An arginine on a glycine-rich loop stands at one end of this site, across from a patch of aromatic and aliphatic side chains. The target is a DUF2478 domain-containing protein from Chloroflexota, or possibly one domain of it. Every structure and outcome here is a computer prediction, and none has been measured.

Target: MTYHLGHALPLYALTGPRGAGKTTFCRRLIDLARMAGRDVAGVISPAVVEQGARMGFDVEAIRTAERRIFGRAAPAAGLEIALGRWFFSPATLAWGNHILSTSCPCDALIVDEIGPLELLRGEGWTAALDILRAGDYRIALVVVRPELLDAAHATLPIARCFDVQSDHDKNQLLALFTG

Starting minibinder, 74 residues: MKELTEEEKKELEKALKEVVELYAEIIKLSKKGDKKVQIADTLVIKVFSEDSNEEEAKEVIEILKEILEELKSQ

Backbone model:
């Protein structure tokens, strides 16, 4: 993989097939960058699992560790949109977008993951697109499925793509995020 | 992480393909700013970024079908 440092923003993509450990690796990057004293920002969706069963969906602000309920299996105040067995909070999505919009400047920005709504229609997690383009960070990582990489390169100034299935690539990302 | 049998891999791949197809149709038919579509976007992202199993993918399929049915009835 060729890496060009000249005039590119330090924005990198992490790709790999489903189940290859992209989210787990992002969590490790966050932990290690924090241990190295970095100001890490972004939004993640921690697992809400009990005894192997999904109990819900959360959104968490990386910088502050503040968590808000996105979805649960029972109705409650603010969980107003029923889909399947779940009740969801559109306000929590708006909150996550707000947290993203105020994330920069930071040392490390992590966005896990963006998809076709963002890349092809400019909708959904729009604050993520804005801050990734603005470049007010020392380093950023965005997670993108392999089949969307062409669209991601057309939409975002991605300097280099790393493959989560490559130990070499992961080691390079760890060094970049902790250096 | 356990290794799936060849049959389990095929069933999961079939489910994931259906997620992609349903979601693409939803994106085509939806109006800008639809809250259910944004929720669907987040759920599909999680299916493809997490180590979801076939049961979870099928649950998302049922949610996507619910949304698509609503859009077609408008």
């Amino acid at each position: 993989m060729t890496y060009h440092l000249g005039h590119a923003l330090p924005l990198y993509a992490l790709t790999g097939p489903r189940g290859a450990g992209k989210t787990t690796f992002c969590r490790r990057l966050i932990d290690l960058a924090r241990m190295a004293g970095r100001d890490v920002a972004g939004v993640i969706s921690p697992a809400v699992v009990e005894q192997g069963a999904r109990m819900g969906f959360d959104v968490e602000a990386i910088r502050t560790a503040e968590r808000r309920i996105f979805g649960r299996a029972a109705p409650a105040a603010g969980l107003e949109i029923a889909l399947g067995r779940w009740f969801f909070s559109p306000a929590t999505l708006a909150w996550g977008n707000h947290i993203l919009s105020t994330s920069c400047p930071c040392d490390a920005l992590i966005v896990d993951e963006i998809g076709p709504l963002e890349l092809l229609r400019g909708e959904g997690w729009t604050a993520a697109l804005d801050i990734l383009r603005a470049g007010d960070y020392r380093i950023a990582l965005v997670v993108v499925r392999p089949e969307l990489l062409d669209a991601a390169h057309a939409t975002l100034p991605i300097a280099r793509c790393f493959d989560v299935q490559s130990d070499h690539d992961k080691n390079q990302l760890l060094a970049l995020f902790t250096g | 992480m356990k290794e799936l049998t060849e049959e389990e891999k095929k069933e999961l791949e079939k489910a994931l393909k259906e997620v992609v197809e349903l979601y693409a149709e939803i994106i085509k038919l939806s109006k800008k700013g639809d809250k259910k579509v944004q929720i669907a976007d987040t759920l599909v992202i999680k299916v493809f970024s997490e180590d979801s199993n076939e049961e979870e993918a099928k649950e998302v399929i049922e949610i996507l079908k619910e949304i698509l049915e609503e859009l077609k009835s408008q």

The binder's second helix runs through the site, flanked by its first and third. Replacements are always in the binder, and each round is compared with the baseline, the best design so far.

Q: Round 1 tries L16W+K35E+I45N. In the first helix, L16 touches target R18; in the second, K35 touches target I81 and P90, and I45 meets target E113. What happens?

A: The calculation favors the set, which becomes the baseline. W16 keeps R18, E35 keeps P90, and N45 stays by E113 while hydrogen bonding to target R145. An amide plausibly suits these charged neighbors better than isoleucine, though the replacements share the credit.

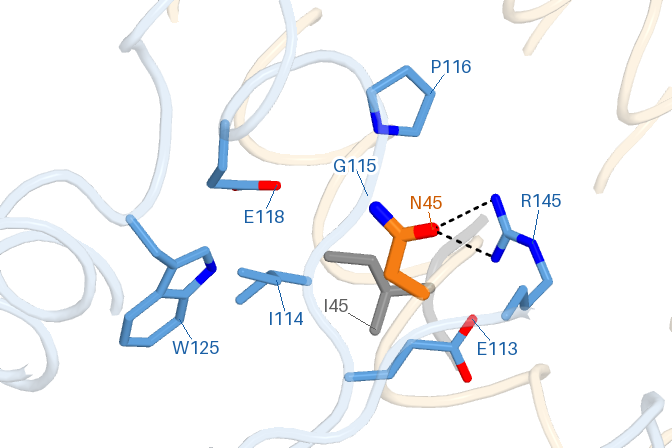
I45N near target E113 and R145, with the old side chain gray, the new one orange and target residues blue. These views use one predicted model apiece and draw its polar contacts as dashes; the text follows the consensus of the predictions, so the two can differ.

Q: S49, in the second helix, only grazes target R18, G19, T23 and E113. E59, in the third, pairs with target R85 and hydrogen bonds to W86. How does S49N+E59D fare?

A: Predicted affinity is essentially unchanged, and the baseline stays. N49 hydrogen bonds to R18 and E113, while D59 keeps the old partners. Exposed hydrogen bonds may merely replace those made with water.

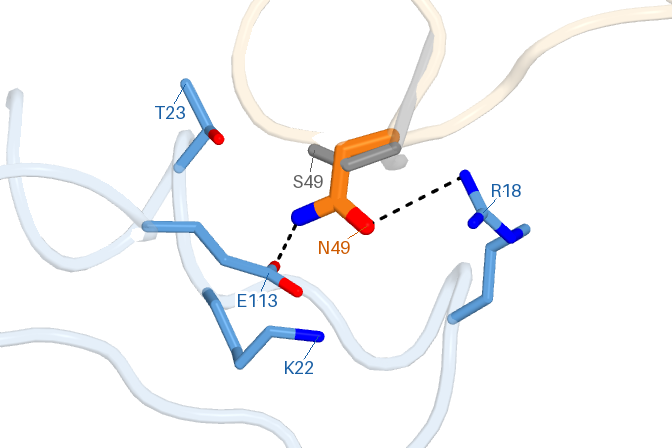
S49N with target R18, K22, T23 and E113.

Q: In the second helix, I39 nestles among target F70, I81, L83 and F88. K46 hydrogen bonds to the backbone of target D112 and E113 and rests against W125. What of I39E+K46Y?

A: The pair is strongly disfavored by the calculation, which cannot place the binder reliably. Burying a carboxylate among hydrophobic groups is probably costly, and tyrosine lacks lysine's ammonium group. Either could be responsible.

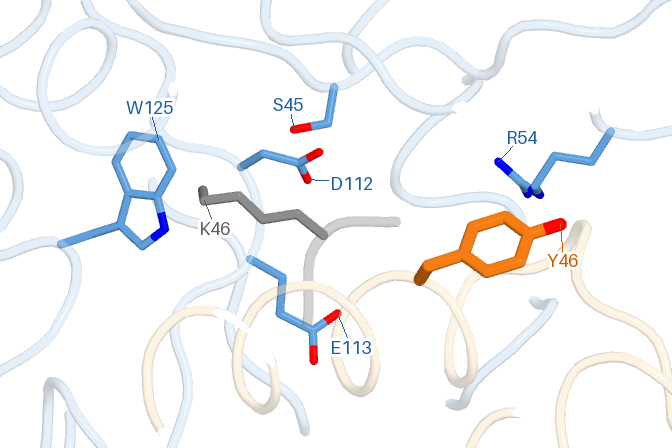
K46Y, overlaid on the earlier design's pose, with target S45, R54, D112, E113 and W125.

Q: Next is Y23E+E35L+I67V, a replacement in each helix. The old residues touch target P116, P90 and L83, respectively. Which way does it go?

A: The calculation has no real preference, so the baseline holds. Those contacts persist, and E23 adds a salt bridge to target R145. Binder T42 and K46 lose contact with target W125, which may offset the gain.

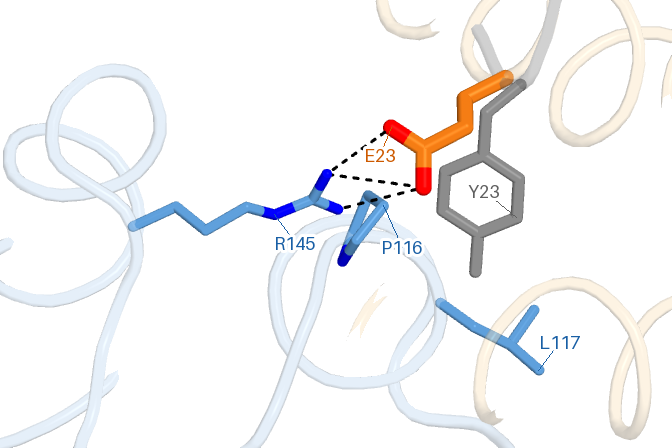
Y23E with target P116, L117 and R145.

Q: In the first helix, I27 lies against target P116, L117 and R121, and K28 just brushes R121. In the second, F48 touches target R54 and F57. What follows from I27D+K28W+F48V?

A: A large drop in affinity is expected, with no dependable binding position. Aspartate puts charge against proline and leucine, and valine removes an aromatic ring. Lost hydrophobic contact is a likely cause.

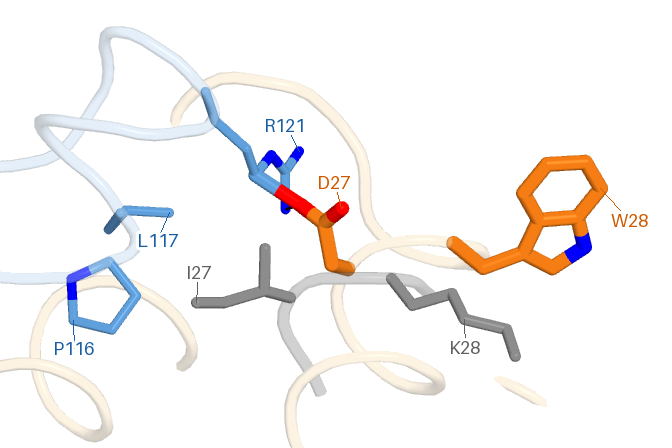
I27D and K28W with target P116, L117 and R121.

Q: V44 hardly reaches target R18 and R145, while V47 touches target F57. Both sit in the second helix. How about V44W+V47I?

A: The calculation heavily disfavors it. W44 meets both arginines, and I47 reaches target S45, F57 and F70, but binder I27 loses target P116 and V37 loses L117. The added bulk may push the binder out of its seat.

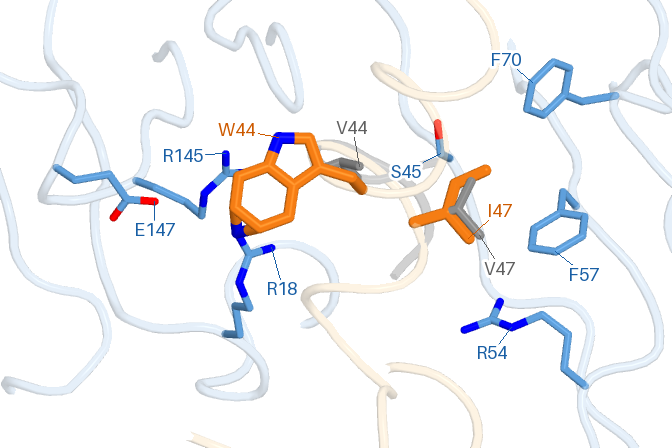
V47I and V44W with target R18, S45, F57, F70 and R145.

Q: Consider Y23M+V44Y+K46E. Y23 touches target P116, V44 skims target R18 and R145, and K46 bonds to the backbone of target D112 and E113. What is predicted?

A: These replacements are expected to reduce affinity. M23 keeps P116, and Y44 meets P116 and R145 and hydrogen bonds to target E147. E46 bonds to target S45 but sits near the like charge of D112. That repulsion may contribute, as may binder N45 losing its bond to R145.

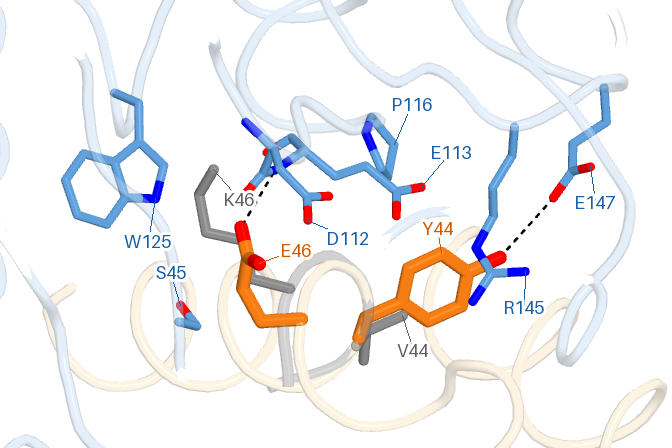
K46E and V44Y with target S45, D112, P116, R145 and E147.

Q: K28 brushes target R121, and loop residue G33 brushes target E123. E50, in the next loop, hydrogen bonds to the target backbone from G19 to T23 and pairs with K22. What does K28M+G33S+E50R do?

A: It is sharply disfavored by the calculation. M28 has no lasting partner, S33 bonds to E123, and R50 turns to target T23, S45 and D112. Glycine-rich loops often cradle anions with their backbone NH groups, so a new salt bridge to D112 may be poor compensation for removing the carboxylate.

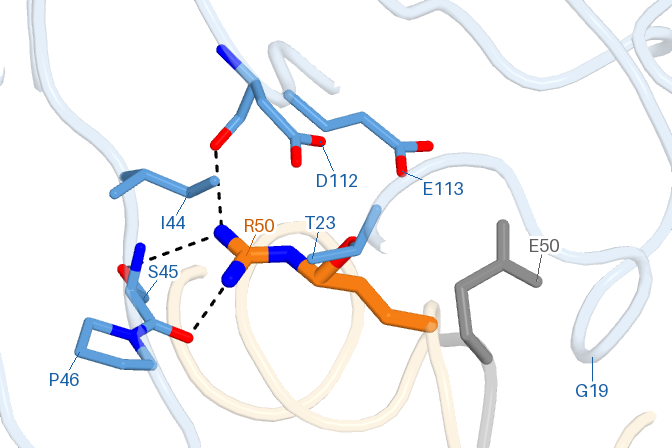
E50R with target G19, T23, S45 and D112.

Q: Y23 touches target P116, loop residue S30 hydrogen bonds to target R121, and I39 fills the patch around target F70 and F88. Where does Y23K+S30D+I39A lead?

A: Affinity is expected to fall steeply, and no trustworthy complex emerges. Alanine probably leaves the patch underfilled, while K23 could be repelled by target R145. The effect of D30 cannot be separated from these.

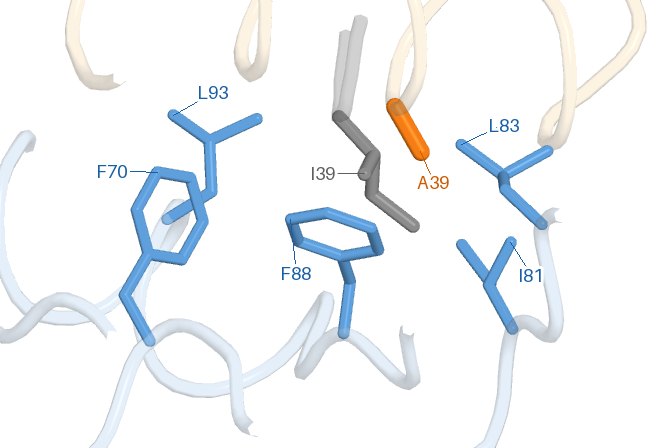
I39A with target F70, I81, L83, F88 and L93.

Q: Now take Y23E+V47M, where Y23 rests against target P116 and V47 against target F57. What is the verdict?

A: The pair is expected to enhance affinity and joins the baseline. E23 keeps P116 and pairs with target R145, despite the nearby charge of E147. M47 spans target R54 and F57, and binder E13 gains a salt bridge to target R18. Y23E was in a neutral set in round 4, so flexible methionine may be what helps, but that round's other replacements cloud the comparison.

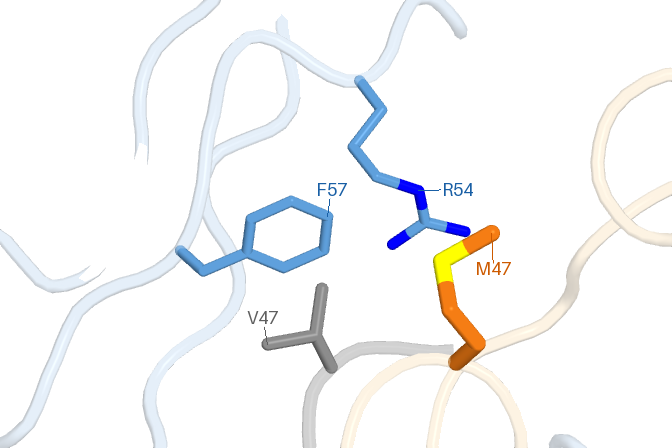
V47M with target R54 and F57, the old binder overlaid on the new pose.

Q: W16 lies against target R18, and E23 touches target P116 and pairs with R145. How is W16K+E23W received?

A: The calculation disfavors it by a wide margin. K16 scarcely meets R18 or target E147, and W23 retains only P116. The salt bridges from binder E23 and E13 both vanish, suggesting that this arginine-lined edge dislikes a more positive binder.

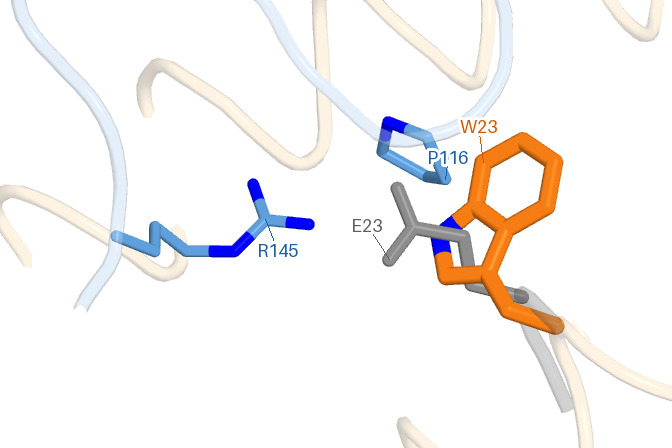
E23W with target P116 and R145.

Q: I39 contacts target F70, I81, L83 and F88, and M47 contacts target R54 and F57. What comes of I39F+M47E?

A: This is expected to reduce affinity greatly. F39 spreads to target S89, P90 and L93 but leaves L83, while E47 abandons F57 and only skims target R18 and R54. An oversized ring and a lost hydrophobic contact are both plausible causes.

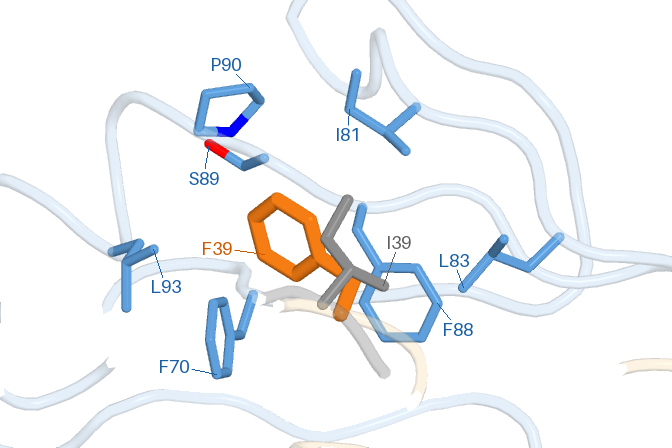
I39F with target F70, I81, L83, F88, S89, P90 and L93.

Q: L12, in the first helix, touches target R18. Q38, in the second, reaches target L93, L117 and G124, and I39 occupies its hydrophobic patch. And L12F+Q38N+I39L?

A: The set is strongly disfavored by the calculation. F12 keeps R18, the shorter N38 holds only L117, and L39 trades target L83 for P90. Length and branching may matter here even when the chemistry is conserved.

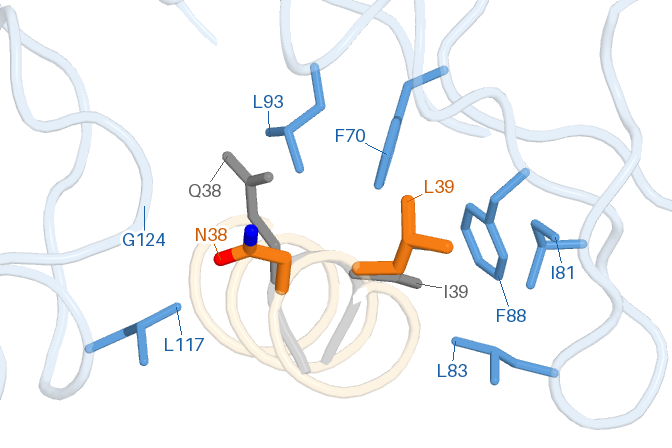
I39L and Q38N with target F70, I81, L83, F88, L93, L117 and G124.

Q: W16 rests against target R18, while K28 is at the fringe of target R121. What does W16I+K28R bring?

A: Expected affinity stays about level, and the baseline is retained. I16 still touches R18, and R28 finds no stable partner. Position 16 apparently does not require an aromatic ring.

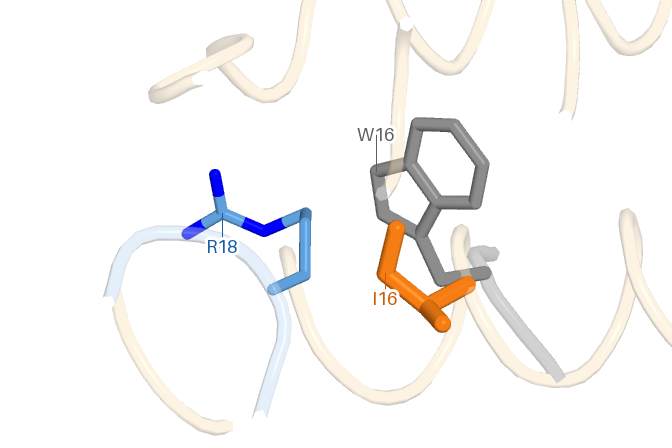
W16I with target R18.

Q: With W16 against target R18 and Q38 against target L93, L117 and G124, how does W16L+Q38I turn out?

A: It is disfavored by the calculation. L16 loses R18 and only grazes target E147, while I38 touches L117 and target E123 but loses L93 and G124. Leucine did reach R18 in the starting design, so I38 may be shifting the binder, though that is not tested alone.

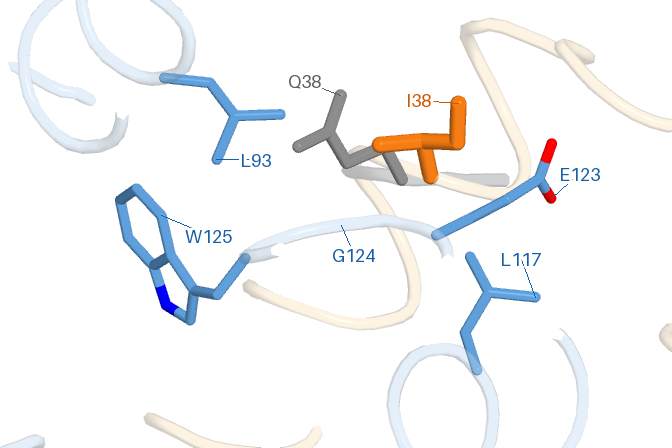
Q38I with target L93, L117, E123 and G124.

The best design comes from round 10. It carries L16W+Y23E+K35E+I45N+V47M and is strongly favored over the start by the calculation, with a confidently predicted interface.

Final sequence: MKELTEEEKKELEKAWKEVVELEAEIIKLSKKGDEKVQIADTLVNKMFSEDSNEEEAKEVIEILKEILEELKSQ

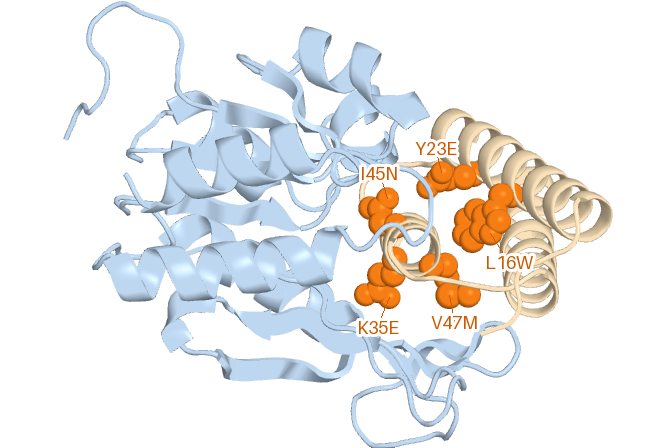
The final complex, target pale blue and binder pale orange, with side chains that differ from the start as orange spheres.

Since replacements always come in groups, advice on single positions is inferred. The predictions favor a hydrophobic center: binder I39 against target F70, I81, L83 and F88, L43 and M47 against target F57, and I27 against target P116 and L117. Binder Q38 seems to need its length, and K46 appears to suit the polar groups around it.

At the rim, they favor acidic or polar partners for the target's arginines: binder E13 for R18, E23 and N45 for R145, S30 for R121, E50 and E56 for R54, and E59 for R85. Position 16 accepts tryptophan or isoleucine against target R18. Every set that alters binder I39, places an aromatic ring at 44, puts an acid at 27 or 47, or reverses the charge at 46 or 50 is disfavored, so the predictions argue for avoiding those changes.